Shaping a nanobody against a bacterial c-type cytochrome

The target is a c-type cytochrome from Pseudomonadota: MRFALGAAVLIVVSGRLLASDADGQAALELGKDVFTSLAEPRCSVCHTLADAGAAGKVGPSLDEQQPTEDDVKLSIMEGGGVMPPYAGILTPEQIDAVAKYVSSVAGKTQ

The starting binder is a nanobody of 124 residues: QVQLQESGGGLVQAGGSLRLSCAASEHALRIKTMGWFRQAPGKEREFVAAITWSEGSTYYADSVKGRFTISRDNAKRTQYLQMSSLKPEDTAVYYCAASRWYPSGNPESYYNYWGQGTQVTVSS

Predicted complex (target, then binder):
């Protein structure tokens, strides 16, 4: 019996990557829209994030901080200090999308 | 929710020393920075000192540099502010603060969690 199962595992991983790329692109587009427009107050008025064209200085620069997806999600849900909480205001999908967007683009080329 | 508890405030003569402590609850898992702010009567709250939790890097306001030392004990989730060579102008309510962010200029708006404050009074 040959260990050809490694190729099958790679195929499954490849299939997941293809589906992730399509879903990931939609989430990134929604996340950017939440960041610049749909959140109230908008994330962009308080935070710097070059990919979004955002130069807010009330909160930390997200390009400088390079937060993880989980860091962003926690901060959006809980707020704290001058940052309002968005739990129950933004939908779970919107929160997940902006967390994915910010963590994906922060500190990257631009 | 993260809770911060200050201790160690009080009355001290000019030239004296105090040590402030601030303990964070077990729910402080995402804290990257702990620090101290102070507010004198009629003034805005101002930054005093900060320490990064992971690296132990320290930051000080110019007015306290060389006189105050911040430290932390990660196992106890506690930070300390050793204040030496105290002056009457150091009289203020001292607030423990914590942030989910790394420090960058240490503006008050970066800090997500705040203690109740402890009074420090330096008599002439």

The site combines a helical patch of the target, including Gln65, Asp71, Leu74, Ser75 and Glu78, with loop residues His47, Val58 to Pro60, and Gly79 to Met83. The nanobody meets it mainly through CDR3, with help from CDR1. Numbering runs sequentially along each chain and follows no antibody scheme. All structures and binding outcomes here are computed, and none has been measured.

Each step mutates the parent sequence, the best nanobody so far, and is compared with it. We begin with p.Arg30His/p.Arg100Phe, and predicted affinity rises. In CDR1, His30 rests on target Leu74 as the arginine did. In CDR3, Arg100 gives up a salt bridge to target Glu78 and hydrogen bonds to Ser75 and Gly79, while Phe100 lies against Ser75, Gly79 and Met83. An aromatic ring may suit this partly nonpolar surface, though the two mutations share the credit. Both are carried forward.

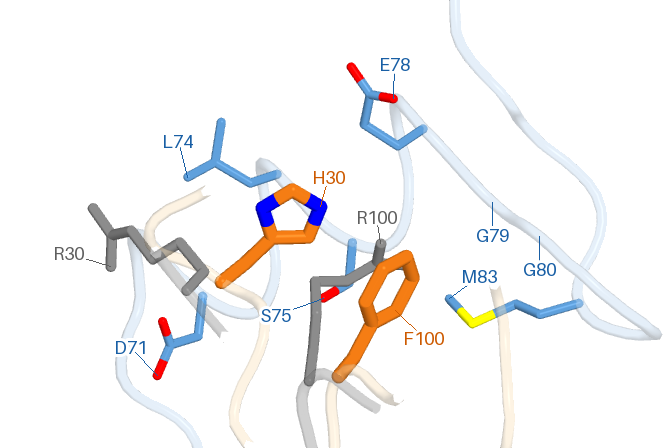
Binder p.Arg30His/p.Arg100Phe near target Leu74, Ser75, Glu78 and Met83, with old side chains gray, new ones orange and target residues blue. The close-ups each come from a single predicted structure, whose polar contacts are dashed; the text counts only contacts that most of the models share.

Next comes p.Thr52Ile/p.Ser109His/p.Tyr110Trp, which is expected to enhance affinity. Position 52, in CDR2, has no stable contact either way, and His109 preserves the serine's hydrogen bond to the target's Val58 backbone. Trp110 covers target Gly59 and Pro60 as tyrosine did, but adds its own bond to that backbone. Indole offers both a broad face and a hydrogen bond donor, a plausible fit for this loop. This becomes the parent sequence.

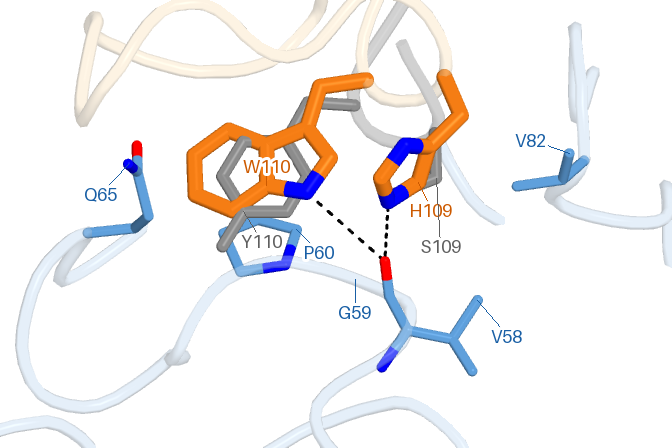
Binder p.Ser109His/p.Tyr110Trp beside target Val58, Gly59 and Pro60.

With p.Leu29Glu/p.Trp53Leu, predicted affinity falls sharply. Leu29 only grazed target Asp71 and Leu74, and neither new residue makes a lasting contact. The effect may be indirect, since binder His30 loses its hydrogen bond to target Glu78, and His109 its bond to Val58.

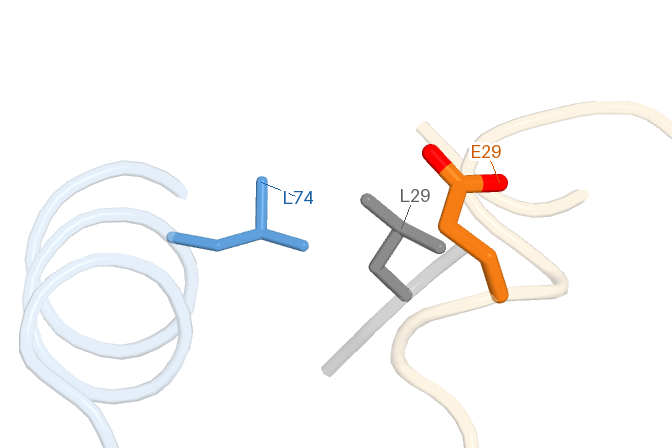
Binder p.Leu29Glu near target Leu74.

The combination p.Ala28Ser/p.Trp53Leu/p.Pro107Asp is expected to hurt badly. Positions 28 and 53 stay clear of the target, and Asp107 just brushes its Val58. Binder His30 shifts from target Glu78 toward Asp70 and Asp71, but these contacts do not explain so large a loss.

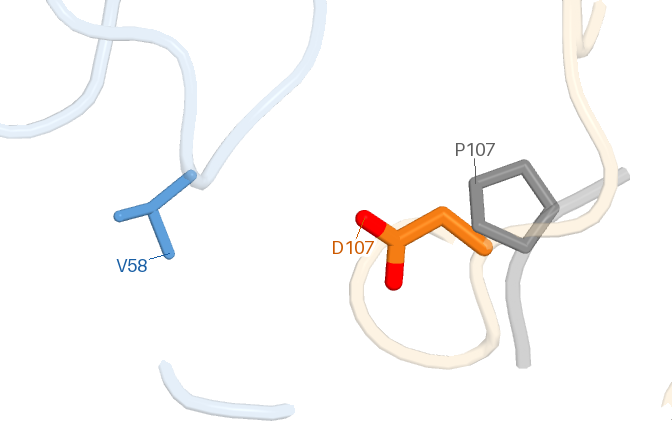
Binder p.Pro107Asp near target Val58.

For p.Leu29Glu/p.His109Gly, the modelled interaction gets much weaker. Glu29 finds no partner, and Gly109 trades the histidine's hold on target Val58 for a faint touch on Gly80 to Val82. Binder His30 also lets go of target Glu78, so the lost bonds may add up.

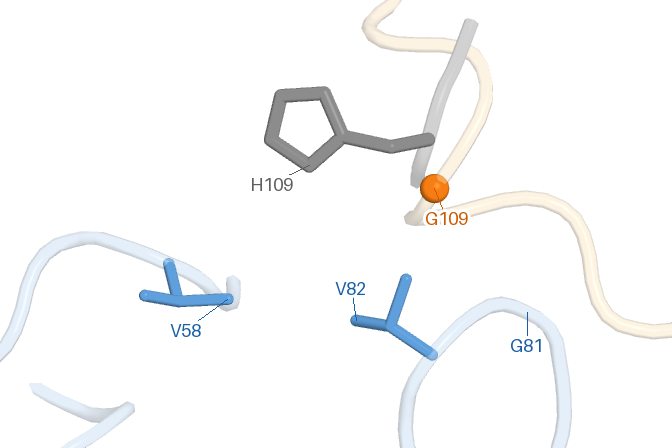
Binder p.His109Gly with target Val58, Gly81 and Val82.

Now p.His30Phe/p.Phe100Tyr/p.Tyr102Leu, which is predicted to be very damaging. The variant cannot be placed reliably on the target. In the parent sequence, His30 bonds to target Glu78, which phenylalanine cannot do, Phe100 lies against Met83, and Tyr102 leans on Gln65. Any of these could be at fault.

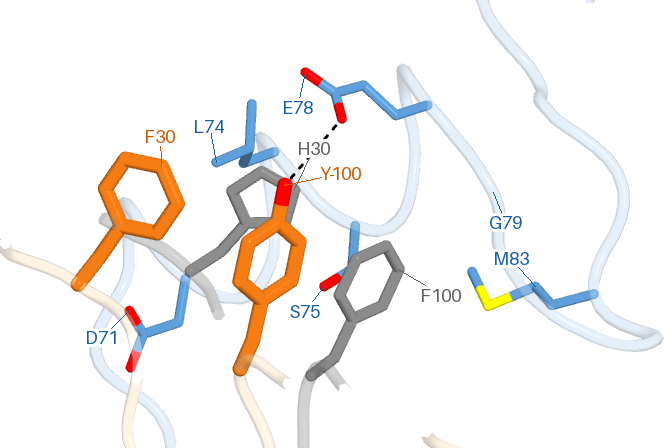
Binder p.His30Phe/p.Phe100Tyr with target Leu74, Ser75, Glu78 and Met83.

The step p.Pro103Leu/p.Ser104Glu/p.His109Gly is predicted to be advantageous. Neither Leu103 nor Glu104 holds the target, where Ser104 had grazed its Glu64. Gly109 leaves target Val58 and this time forms a backbone-to-backbone hydrogen bond with Val82. Glycine's flexibility may allow that approach, but its earlier showing suggests that the accompanying mutations matter. All three enter the parent sequence.

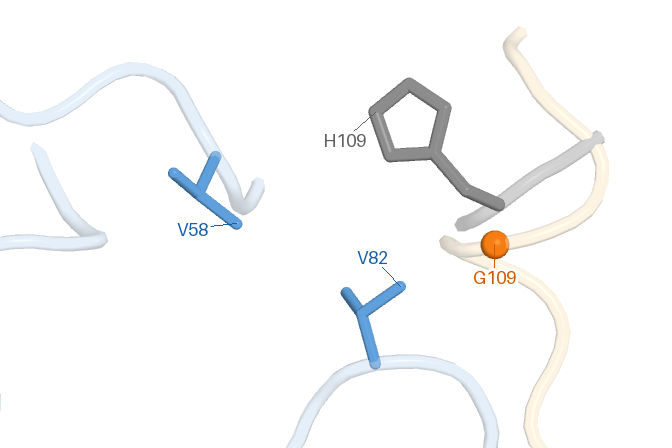
Binder p.His109Gly with target Val58 and Val82.

Under p.Tyr102Arg/p.Tyr111His/p.Tyr113Gly, predicted affinity drops steeply. No dependable pose emerges. The three CDR3 tyrosines had, respectively, rested on target Gln65, skimmed Gly80 and Gly81, and bonded to Glu78. Removing them together may disturb the loop's shape as well as its contacts.

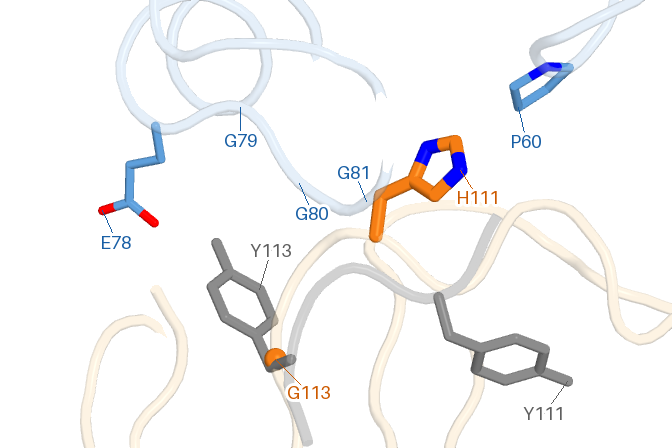
Binder p.Tyr111His/p.Tyr113Gly near target Glu78, Gly80 and Gly81.

Then p.Lys32His/p.Trp110Val is expected to reduce affinity greatly. The binding position becomes uncertain. A mostly neutral histidine is probably a poor substitute in Lys32's salt bridge to target Asp71, and valine has neither the reach nor the donor that Trp110 uses on Val58 to Pro60.

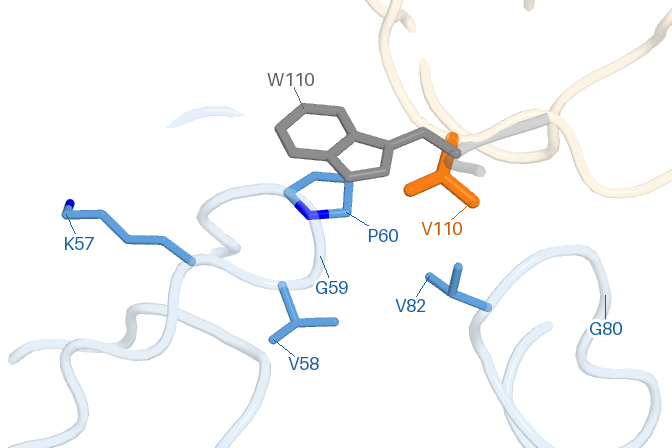
Binder p.Trp110Val, laid onto the parent's pose, beside target Val58, Gly59 and Pro60.

We turn to p.His30Arg/p.Tyr102Lys/p.Tyr113Trp, and the modelled interaction weakens markedly. Arg30 gains a salt bridge to target Glu78 but leaves Leu74. Lys102 keeps the backbone bond to target Gln65 without the ring's packing, and Trp113 hardly reaches Glu78, to which the tyrosine had bonded. One new charge pair apparently cannot repay those losses.

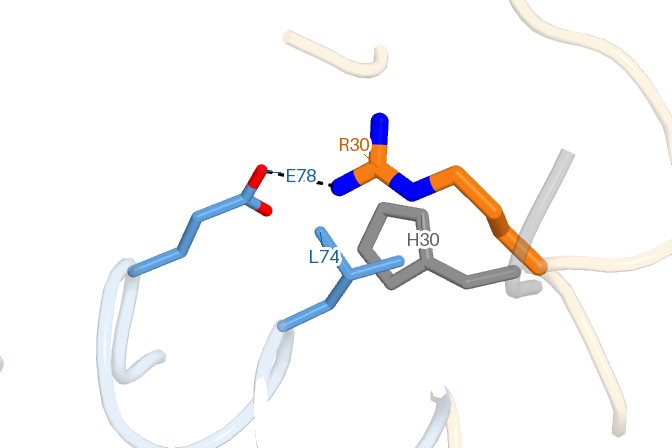
Binder p.His30Arg with target Leu74 and Glu78.

The pair p.Tyr102Gln/p.Gly109Phe is predicted to do heavy damage. No trustworthy complex is obtained. It removes the ring that lay on target Gln65, and adds bulk where the binder's backbone meets Val82, perhaps crowding that close approach.

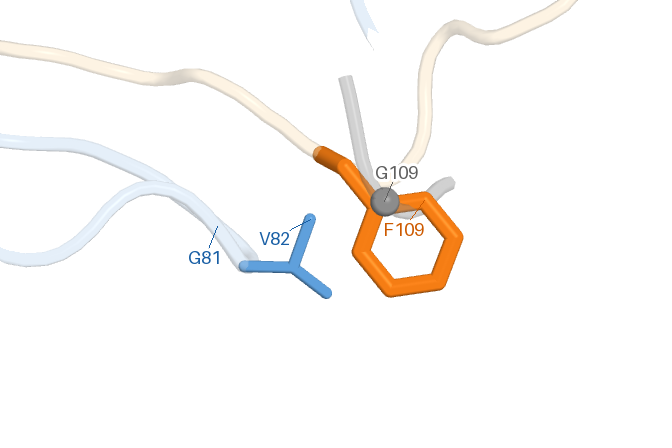
Binder p.Gly109Phe near target Gly81 and Val82.

Predicted affinity after p.Gly109Asn/p.Tyr111Gly is far lower. Again the pose is unresolved. Asparagine might upset the backbone bond to target Val82, while Tyr111, despite only skimming the target's Gly80 and Gly81, might support CDR3 itself.

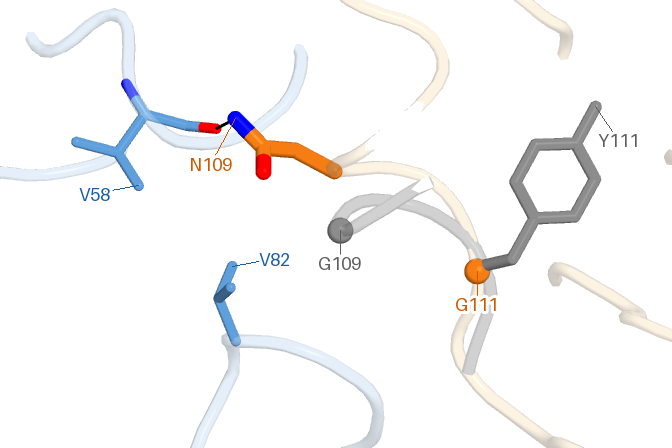
Binder p.Gly109Asn/p.Tyr111Gly near target Val58 and Val82.

With p.Asn112Tyr/p.Tyr113Lys, the modelled interaction is much weaker. Tyr112 still sits on target Gly80 but lacks the asparagine's bond to its backbone. Lys113 scarcely meets target Glu78 despite the opposite charge, and binder His30 loses its bond there too. This edge seems to need well-placed hydrogen bonds.

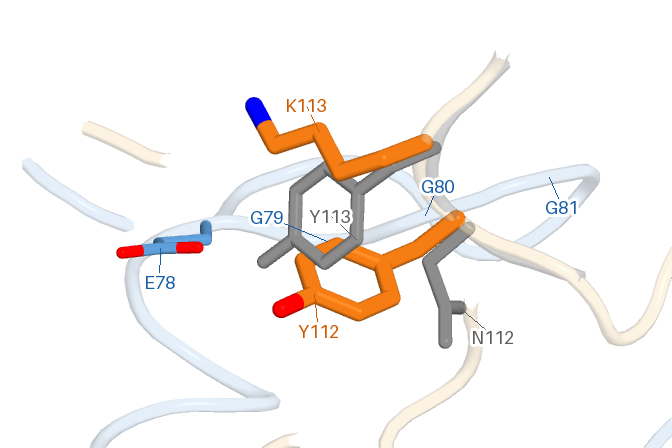
Binder p.Asn112Tyr/p.Tyr113Lys along target Glu78 to Gly81.

Next, p.His30Arg/p.Phe100Leu/p.Trp110Phe is expected to hurt severely. The model settles on no convincing arrangement. Beyond replacing His30 at target Leu74 and Glu78, it removes the ring against Met83 and the indole donor for Val58, so several supports may be going at once.

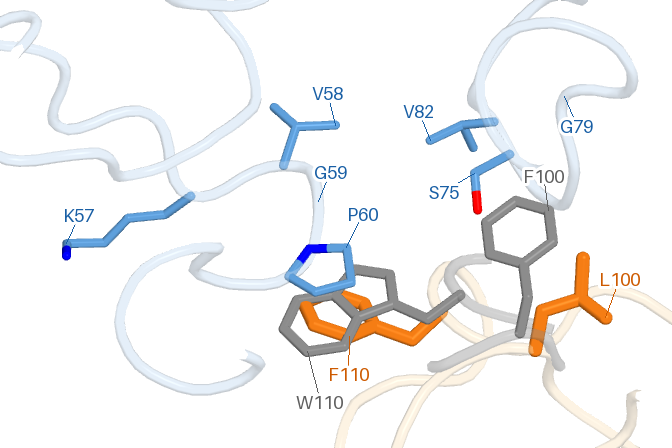
Binder p.Phe100Leu/p.Trp110Phe with target Val58, Pro60, Ser75 and Gly79.

For p.Lys32His/p.Trp101Thr/p.Asn112Leu, predicted affinity plunges. The placement is again unreliable. Trp101 had spanned target His47, Pro60, Leu62 and Gln65, a pocket that threonine is probably too small to fill. The side chains that bonded to target Asp71 and Gly80 are replaced as well.

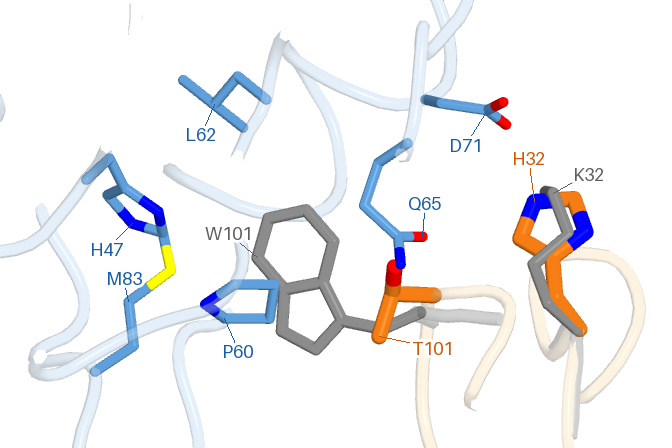
Binder p.Lys32His/p.Trp101Thr, laid onto the parent's pose, near target His47, Pro60, Leu62, Gln65 and Asp71.

The set p.Tyr102His/p.Tyr111Phe/p.Tyr113Lys is expected to reduce affinity substantially. His102 retains only the backbone bond to target Gln65, and Phe111 loses the tyrosine's light touch. Lys113 now does form a salt bridge with target Glu78, but binder His30 loses that partner and Phe100 slides from Ser75 and Gly79 to Leu74. Charge pairing, once more, seems insufficient.

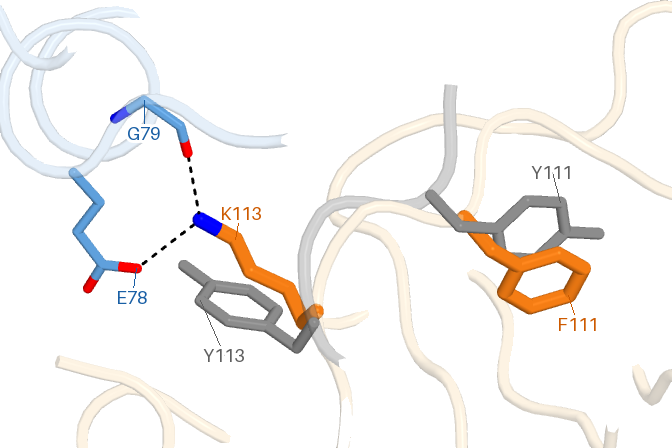
Binder p.Tyr111Phe/p.Tyr113Lys near target Glu78 and Gly79.

After p.Phe100Val/p.Trp110Tyr/p.Asn112Ser, the modelled interaction gets far weaker. Val100 only grazes target Ser75. Tyr110 and Ser112 keep their packing but lose the hydrogen bonds to the target backbone at Val58 and Gly80. Each side chain is smaller, and probably reaches less well.

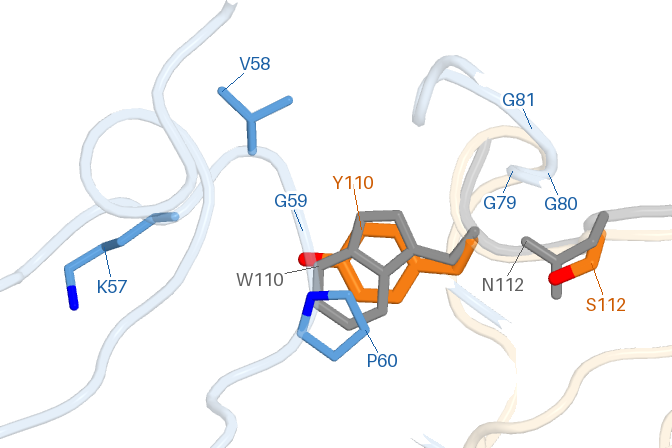
Binder p.Trp110Tyr/p.Asn112Ser with target Val58, Gly59, Pro60 and Gly80.

Then p.Ala28Ser/p.Leu29Glu/p.Trp53Leu/p.Pro107Asp is expected to help. None of these positions holds the target before or after. Binder His30 moves from target Glu78 to Asp70 and Asp71, and Phe100 from Gly79 and Met83 to Leu74. Similar shifts accompanied an earlier predicted loss, so contacts alone do not explain the gain. All four mutations fared poorly in other combinations on an earlier parent, which suggests that context matters. They now join the parent sequence.

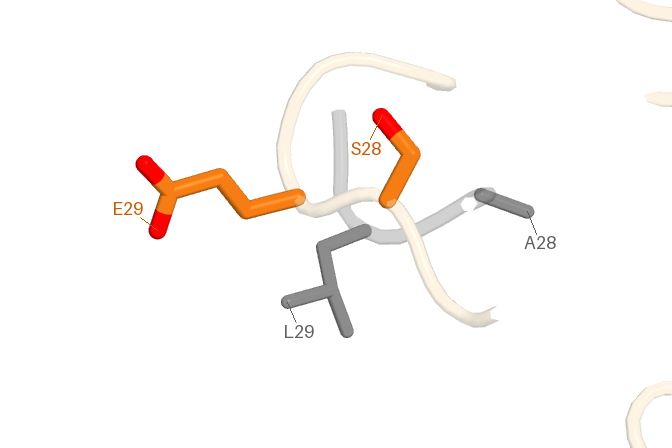
Binder p.Ala28Ser/p.Leu29Glu, with the old binder laid onto the new pose and no target residue close enough to draw.

With p.Tyr102Arg/p.Asn112Asp, predicted affinity falls a long way. Arg102 adds bonds to the target backbone at Glu64 and Gln65 but loses the ring's packing. Asp112, lacking the amide donor, merely rests on target Gly80 where asparagine had bonded to Gly79. Binder Trp110 also loses contact with target His47, Val82 and Met83, which may contribute.

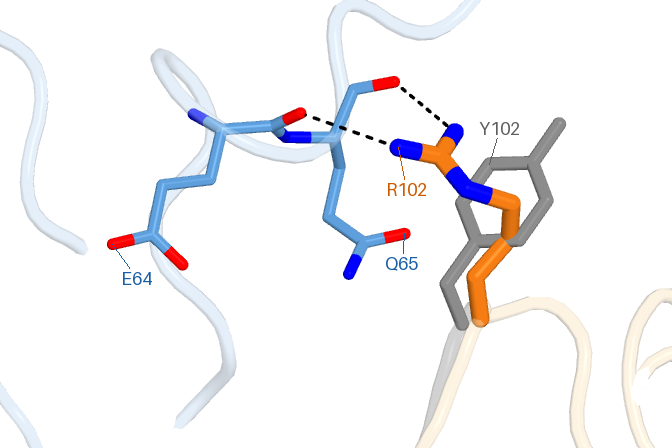
Binder p.Tyr102Arg beside target Glu64 and Gln65.

The best design overall is the one completed by p.Ala28Ser/p.Leu29Glu/p.Trp53Leu/p.Pro107Asp, with a confidently modelled interface and predicted affinity far above the start: QVQLQESGGGLVQAGGSLRLSCAASEHSEHIKTMGWFRQAPGKEREFVAAIILSEGSTYYADSVKGRFTISRDNAKRTQYLQMSSLKPEDTAVYYCAASFWYLEGNDEGWYNYWGQGTQVTVSS

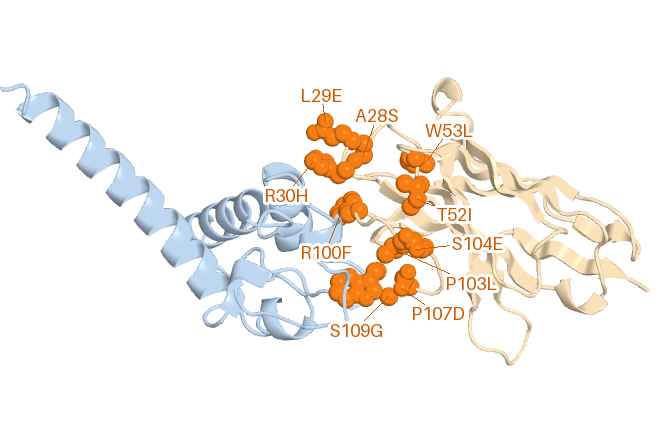
The final complex, with the target pale blue, the binder pale orange and side chains that differ from the start as orange spheres.

So what does this target want? Mutations always came in groups, so the lessons for single positions are inferences. The predictions favor an aromatic CDR3: Phe100 on target Leu74 and Ser75, Trp101 against His47, Pro60, Leu62 and Gln65, Tyr102 on Gln65, and Trp110 across Val58 to Pro60, Val82 and Met83.

Around that core, they favor binder Lys32 paired with target Asp71, His30 against Asp70, Asp71 and Leu74, and Tyr113 donating a hydrogen bond to Glu78. The target's loop backbone is met by the binder's Trp110 at Val58, the Asn112 amide at Gly79 and, in this setting, a flexible Gly109 at Val82.

The predictions argue against shrinking the aromatic side chains, trading tyrosines for positive charges just because the site is acidic, or dropping the donors that meet the target's backbone. Residues that make little or no contact are best judged together, in the sequence that will carry them.